# Reshaping a minibinder against a DUF3189 family protein

The starting design is an 86-residue helical minibinder that lays its first two helices against the target, a DUF3189 family protein from a Syntrophomonadaceae bacterium. All structures and binding outcomes here are computed, not measured.

Target: MIILLVGTTGVHHTLVAAHLYLKKNISAGEFAHLDGYCDLSLEGSGFPIAIGCDGYGNNVYTLGLGRLVEIGNRAINGFSQIMGFDSSQLLIRELRIPGDLDIWAASKANWMPMGMGNAINRLVADRVISREFKRIKSEALRLTEQVALLQGVSDNMTGLGFKAG

Starting binder: DADEVLEYLDVLYDYLDEDPEETRDAVKKILRALASIFKKKSKEAAKEFLQFMIEASEIGAKSKDPKKRKFAKAAIKEAEKLLKEI

The predicted pose of the binder on its target:
Amino acid sequence: MIILLVGTTGVHHTLVAAHLYLKKNISAGEFAHLDGYCDLSLEGSGFPIAIGCDGYGNNVYTLGLGRLVEIGNRAINGFSQIMGFDSSQLLIRELRIPGDLDIWAASKANWMPMGMGNAINRLVADRVISREFKRIKSEALRLTEQVALLQGVSDNMTGLGFKAG
Amino acid sequence: DADEVLEYLDVLYDYLDEDPEETRDAVKKILRALASIFKKKSKEAAKEFLQFMIEASEIGAKSKDPKKRKFAKAAIKEAEKLLKEI
Repeated sequence: MIILLVGTTGVHHTLVAAHLYLKKNISAGEFAHLDGYCDLSLEGSGFPIAIGCDGYGNNVYTLGLGRLVEIGNRAINGFSQIMGFDSSQLLIRELRIPGDLDIWAASKANWMPMGMGNAINRLVADRVISREFKRIKSEALRLTEQVALLQGVSDNMTGLGFKAG
Repeated sequence: DADEVLEYLDVLYDYLDEDPEETRDAVKKILRALASIFKKKSKEAAKEFLQFMIEASEIGAKSKDPKKRKFAKAAIKEAEKLLKEI
């Protein structure tokens, strides 16, 4: 299965959430050292950013769509269904947090001389993600639960599945 | 079906008037994401998707609306670029 985390950017809160999902033991003091965090060159590539693979063999990606996250989420789901992909092959999660547009706007301020835009973007991102870290971690745990349910339904189709109310 | 794809393109066309640069950037990212997703199934699936997008966008390239024509031609160019990279 492909897991795609879509947000305003792919190298900030979405990347932190993806790593939390994969590693599960990242503290609020450690997120700033994650591979690819605030990598604006990686963001600028325009491709989904590969973060890693989970214990089920699912590949985890992030994607930044600026202010068009909702429409992009709908388009990717719609085209995928038309091309014969279902929920067992593709899981898309929109990940918004308070202040994600501030991080995105700071990422666009890269017109500043001599890489000062990278430093400003990191300062804004560090502040917002530190403030919202519990929310980001909660979203990663929800993703963990959702993937476990999808895998549990697949594994337990001959028995009692996860029918959590 | 092809009508549902055109509906998503029409929604993106509406955003062209609000922010043409952001809308164009997002469309390129969406095409790249979908091509990458379908390539995980097979190169043939990714090529089929990109060829379909070119065919669907050719309808918009003949639109009487110059904004839709320009947008459709940009989508064709991006899809053709992605086909060469597969």

Binder helix 1 follows the target helix bearing Ile71, Ala75 and Phe79. Helix 2 stretches from the target's Arg67, past its Gly46 loop, to its Phe85. Helices 3 and 4 touch target Phe79, Met83 and Phe47. Each round mutates the incumbent, the best binder so far.

## Round 1: Arg32 to Lys

Problem: Does Arg32 to Lys, in helix 2, help or hurt binding?

Solution: Neither, the prediction says. Lysine keeps arginine's hydrogen bond to the target's Ser45 backbone and its packing against Gly46 and Phe47, so either long, positive side chain seems adequate. The incumbent stays.

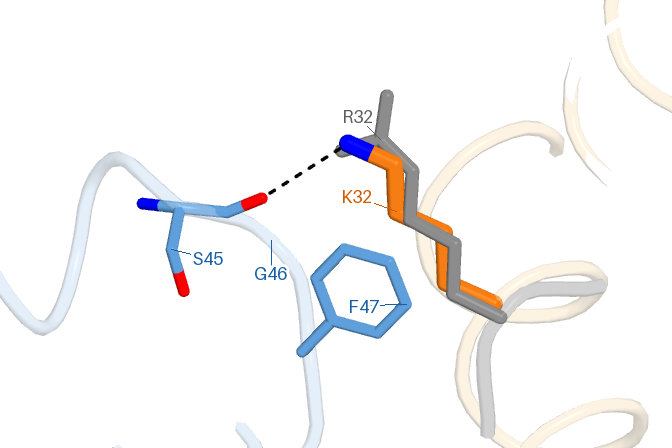
Arg32 to Lys beside target Ser45, Gly46 and Phe47, with the old side chain gray, the new orange and the target blue. The close-ups each come from a single predicted structure, whose polar contacts are dashed; the description keeps to bonds found in a majority of the models.

## Round 2: Ile37 to Thr, Glu48 to Arg

Problem: Would you expect Ile37 to Thr and Glu48 to Arg to help engagement?

Solution: No, predicted engagement seems unaffected. On helix 2, the smaller threonine retains target Ile2 and Leu90 but loses Phe85. Position 48, on helix 3, only grazes target Met83 with either charge. Neither is kept.

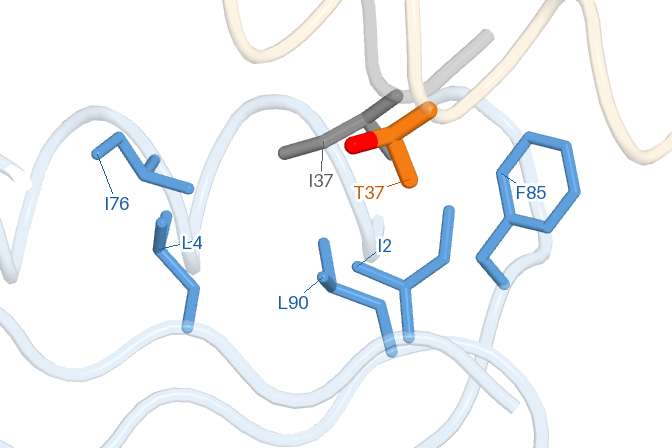
Ile37 to Thr near target Ile2, Phe85 and Leu90.

## Round 3: Leu34 to Tyr, Leu82 to Ala

Problem: Do Leu34 to Tyr and Leu82 to Ala strengthen, weaken or preserve binding?

Solution: They weaken it, by this estimate, and are dropped. Leu34 had packed against target Ile76 and Phe79, and Leu82 against Phe47. Tyrosine may crowd that oily patch, but the mutant cannot be placed reliably, leaving the cause uncertain.

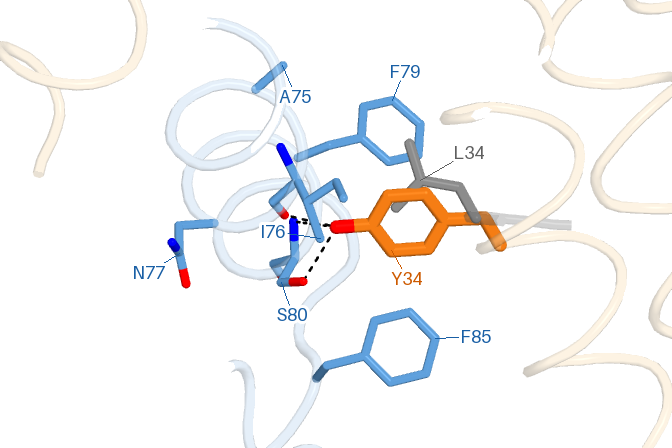
Leu34 to Tyr near target Ile76 and Phe79.

## Round 4: Glu22 to Met, Glu48 to Asp

Problem: What is the expected outcome of Glu22 to Met with Glu48 to Asp?

Solution: Probably unchanged binding, so the incumbent stands. Methionine gives up a salt bridge and backbone hydrogen bond to target Arg67 but packs along Gly66, Arg67, Leu68 and Trp104. Binder Glu18 now pairs with Arg67, perhaps compensating. Asp48 remains peripheral.

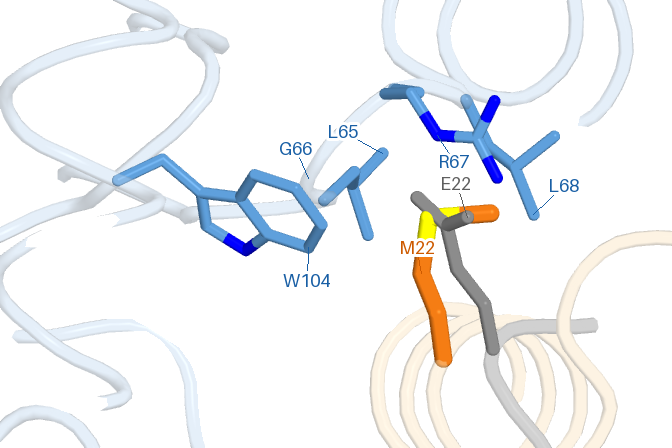
Glu22 to Met beside target Arg67, Leu68 and Trp104.

## Round 5: Leu82 to Ile

Problem: Is Leu82 to Ile, in helix 4, an upgrade?

Solution: No, more of a predicted sidegrade, and it is not kept. Isoleucine loses steady contact with target Phe47, suggesting that this contact contributes little.

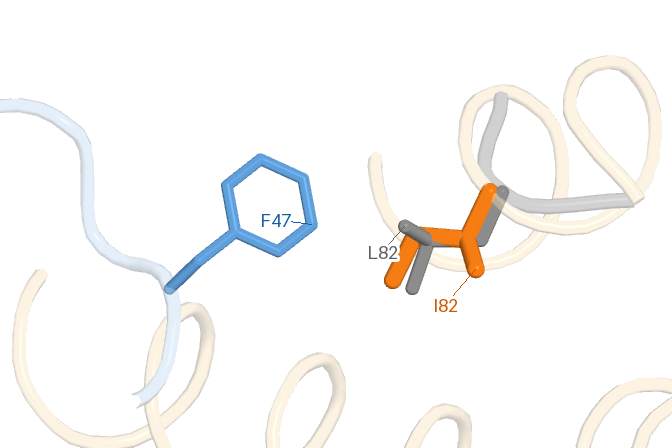
Leu82 to Ile near target Phe47.

## Round 6: Ala45 to Ser, Glu85 to Ser

Problem: Do Ala45 to Ser and Glu85 to Ser help or hurt?

Solution: Neither, as modelled. Both sit on the fringe: position 45 brushes target Met83 before and after, while position 85 loses only a glancing touch on target Phe47. The incumbent stays.

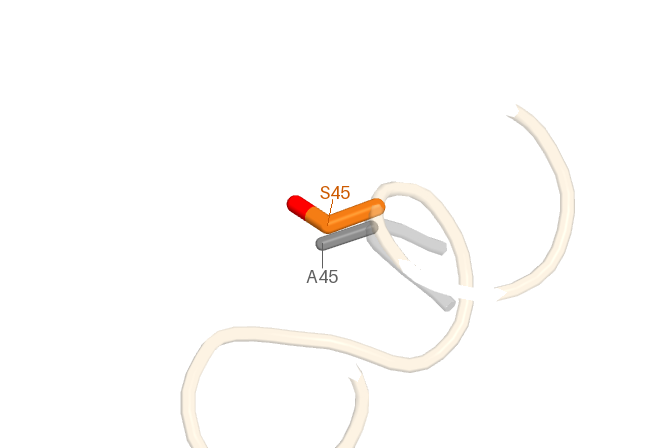
Ala45 to Ser, with no target residue close enough to draw.

## Round 7: Lys29 to Arg

Problem: Would you expect Lys29 to Arg, in helix 2, to help engagement?

Solution: Yes, it is predicted to help greatly, and it joins the incumbent. Lysine already packed against target Gly46 and Leu65 and hydrogen-bonded to the Gly64 backbone. Arginine preserves all that and adds a salt bridge and backbone hydrogen bond to target Glu43. Its broad guanidinium group probably spans partners that lysine's single amine cannot reach together.

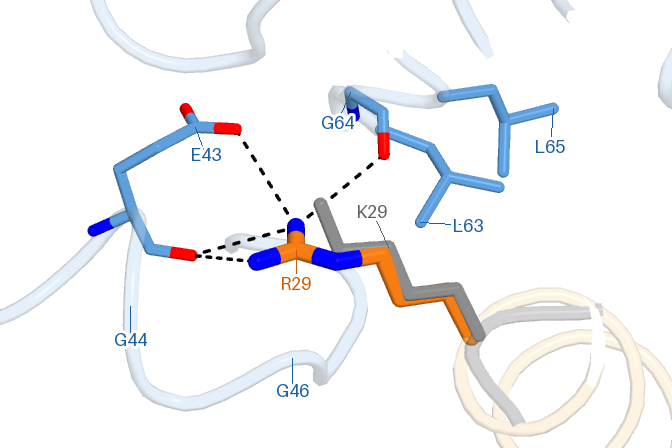
Lys29 to Arg among target Glu43, Gly46, Gly64 and Leu65.

## Round 8: Tyr15 to Glu, Phe52 to Met

Problem: What is your best estimate for Tyr15 to Glu with Phe52 to Met?

Solution: Binding strengthens, by this estimate, and both are carried forward. On helix 1, Glu15 trades tyrosine's contact with target Leu68 for packing on Ile71 and a salt bridge to Arg74. On helix 3, flexible Met52 settles against target Met83, whereas phenylalanine merely skimmed Phe79. Either could drive the gain.

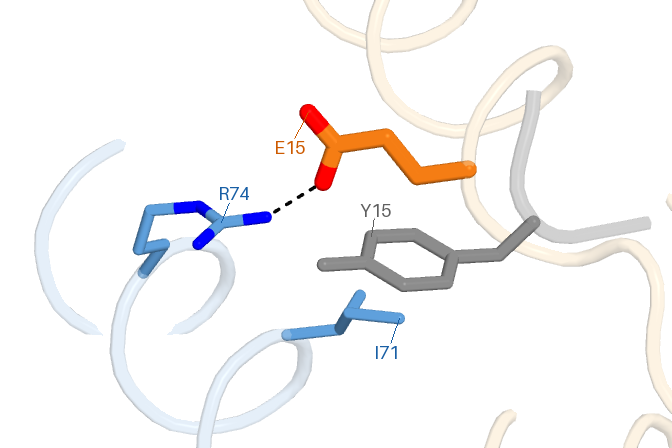
Tyr15 to Glu beside target Ile71 and Arg74, with the old binder laid onto the new pose.

## Round 9: Glu15 to Thr, Leu34 to Phe

Problem: What outcome is expected from Glu15 to Thr with Leu34 to Phe?

Solution: Probably diminished binding, so both are discarded. Thr15 touches target Leu68 but abandons Ile71 and the Arg74 salt bridge. Phe34 keeps target Ile76 and Phe79 and adds Ser80, while other helix 1 contacts slip. Lost charge pairing or added bulk could be responsible.

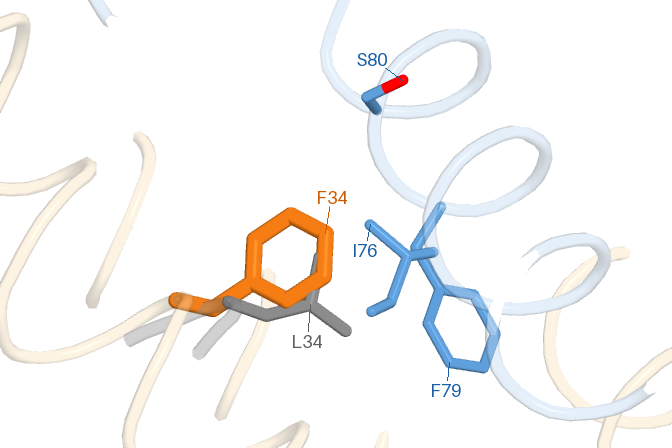
Leu34 to Phe against target Ile76, Phe79 and Ser80.

## Round 10: Ala26 to Leu, Ile30 to Val

Problem: Are Ala26 to Leu and Ile30 to Val, both in helix 2, an upgrade?

Solution: Yes, a predicted upgrade, and both enter the incumbent. Alanine reached only target Leu68; leucine also meets Leu65 and Ile71. Val30 keeps target Gly72 and Ala75 and adds Ile76. Growing one side chain while trimming its neighbour plausibly fits this hydrophobic surface better, though their contributions cannot be separated.

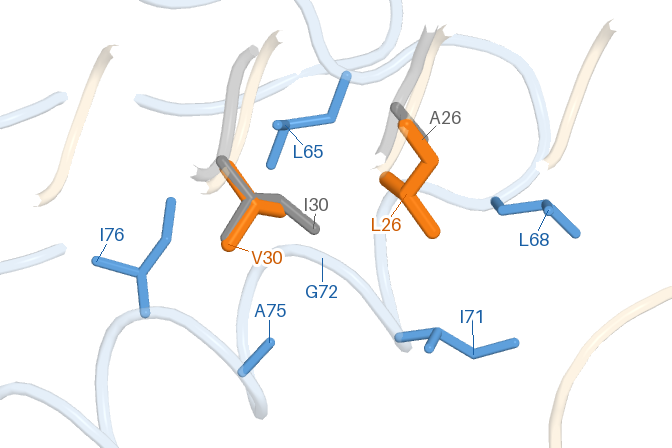
Ala26 to Leu and Ile30 to Val against target Leu65, Leu68, Ile71, Gly72, Ala75 and Ile76.

## Round 11: Arg32 to Lys

Problem: Does Arg32 to Lys help or hurt the current incumbent?

Solution: Neither, by prediction. Lysine again reproduces arginine's contacts with target Ser45, Gly46 and Phe47. Arginine stays.

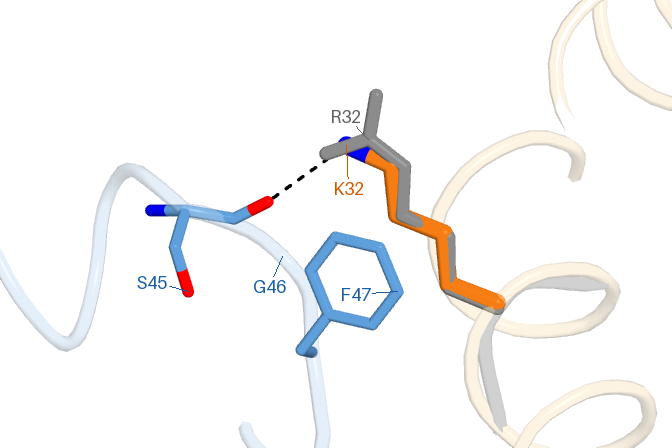
Arg32 to Lys beside target Ser45, Gly46 and Phe47.

## Round 12: Leu12 to Phe

Problem: Would you expect Leu12 to Phe, in helix 1, to help engagement?

Solution: No, it is predicted to hinder engagement and is dropped. Leucine rests on target Ala75 and Phe79. The ring keeps Ala75 but swaps Phe79 for Ile71, suggesting a poorer shape match.

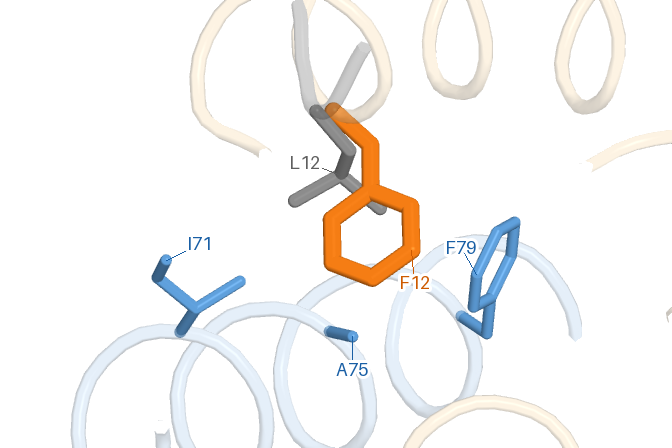
Leu12 to Phe near target Ile71, Ala75 and Phe79.

## Round 13: Leu12 to Met

Problem: Does Leu12 to Met strengthen, weaken or preserve binding?

Solution: It weakens binding, by this estimate, so leucine stays. Methionine still touches target Ala75 and Phe79, so the contacts don't explain the decline. Leucine's compact, branched shape may simply fit better than either replacement.

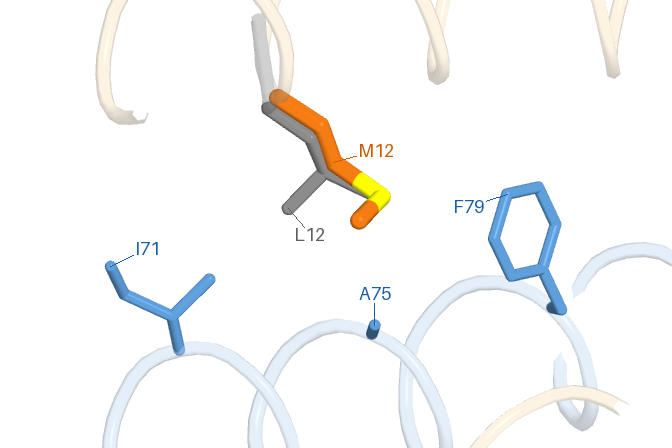
Leu12 to Met near target Ile71, Ala75 and Phe79.

## Round 14: Ser36 to Tyr, Leu82 to Phe

Problem: What is the expected outcome of Ser36 to Tyr with Leu82 to Phe?

Solution: Probably much diminished binding; neither is kept. Tyr36 retains serine's contact with target Pro48 and adds packing and a hydrogen bond to Tyr61. Phe82 loses target Phe47, but so did Ile82, harmlessly. The contacts leave this drop unexplained.

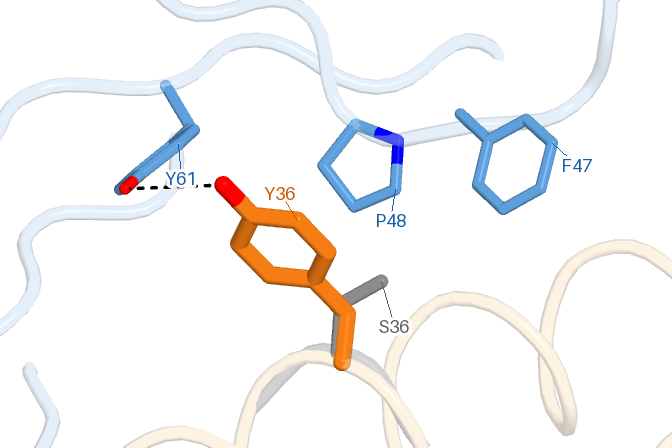
Ser36 to Tyr near target Phe47, Pro48 and Tyr61.

## Round 15: Val5 to Leu, Arg29 to Ser

Problem: Are Val5 to Leu and Arg29 to Ser an upgrade?

Solution: No, a predicted downgrade, and both are dropped. Leu5 packs against target Phe79 and Ile82, which valine only brushed. Short Ser29 forfeits the salt bridge to target Glu43 and the backbone hydrogen bonds to Glu43 and Gly64. Given round 7, that is the likelier cause.

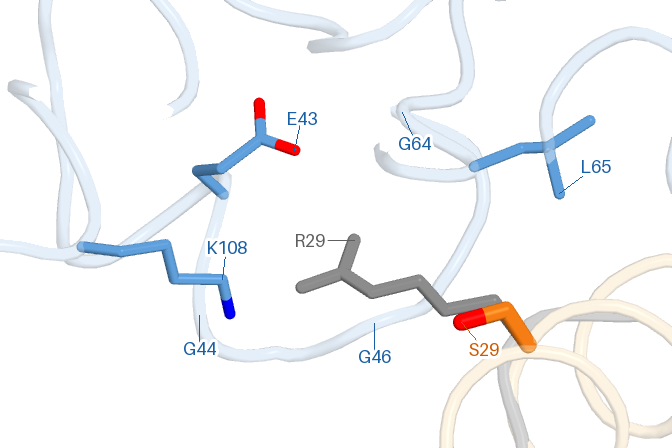
Arg29 to Ser near target Glu43, Gly64 and Leu65.

## Round 16: Glu22 to Lys

Problem: Does Glu22 to Lys, in helix 2, help or hurt?

Solution: Neither, in the model, so glutamate stays. Its salt bridge to target Arg67 gives way to neighbouring positive charges at little apparent cost, perhaps because binder Asp17 also pairs with Arg67.

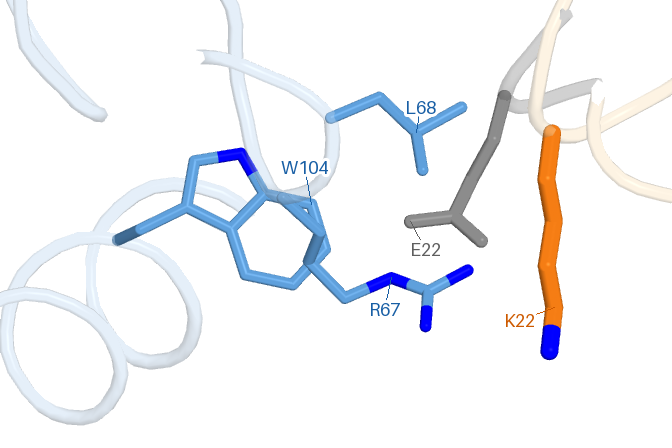
Glu22 to Lys near target Arg67, Leu68 and Trp104.

## Round 17: Ile37 to Leu, Phe49 to Asn

Problem: Would you expect Ile37 to Leu and Phe49 to Asn to help engagement?

Solution: No, they are predicted to hinder it badly and are discarded. Leu37 keeps target Phe85 and Leu90 and adds Ile2. On helix 3, Asn49 retains target Met83 but loses Phe79. Replacing an aromatic ring with a small polar group on this oily patch is the likelier cause, though it is not tested alone.

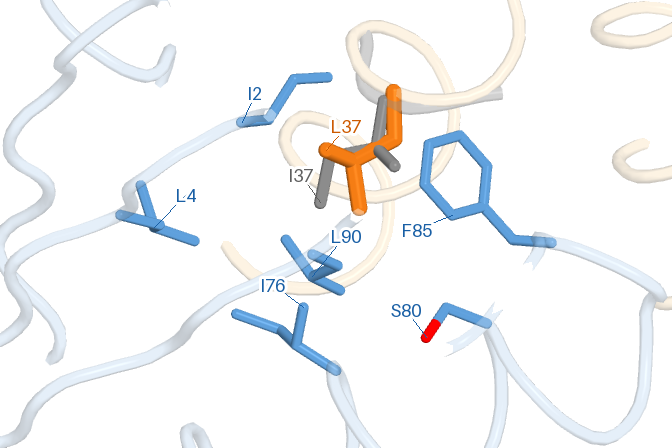
Ile37 to Leu near target Ile2, Phe85 and Leu90.

## What this target wants

The best design comes from round 10 and is predicted to bind far better than the start. It carries Tyr15 to Glu, Ala26 to Leu, Lys29 to Arg, Ile30 to Val and Phe52 to Met.

Final binder: DADEVLEYLDVLYDELDEDPEETRDLVKRVLRALASIFKKKSKEAAKEFLQMMIEASEIGAKSKDPKKRKFAKAAIKEAEKLLKEI

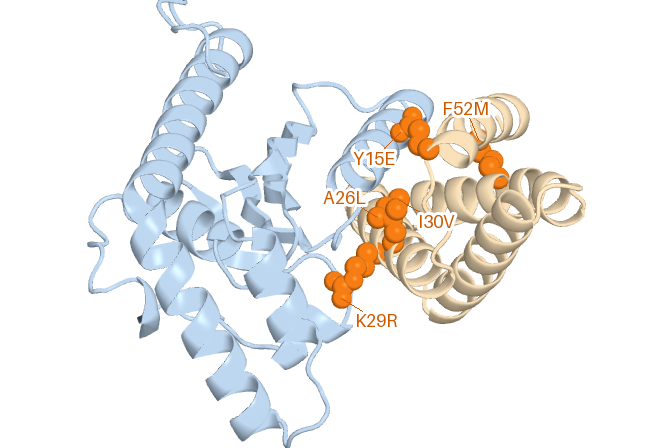
The final complex, with the target pale blue, the binder pale orange and mutated side chains as orange spheres.

The predictions most clearly favor arginine at binder position 29, linking target Glu43 and Gly64, and leucine at 12, against target Ala75 and Phe79. With evidence only from paired mutations, they favor Glu15 facing target Arg74, Leu26 and Val30 on the surface from target Leu65 to Ile76, and hydrophobic Leu34, Phe49 and Met52 around target Phe79 and Met83. Binder positions 22, 45, 48 and 85 look forgiving, and 32 accepts arginine or lysine.

They argue against phenylalanine or methionine at 12 and, more tentatively, against a short residue at 29, aromatics at 34, a polar residue at 49, or Tyr36 combined with Phe82.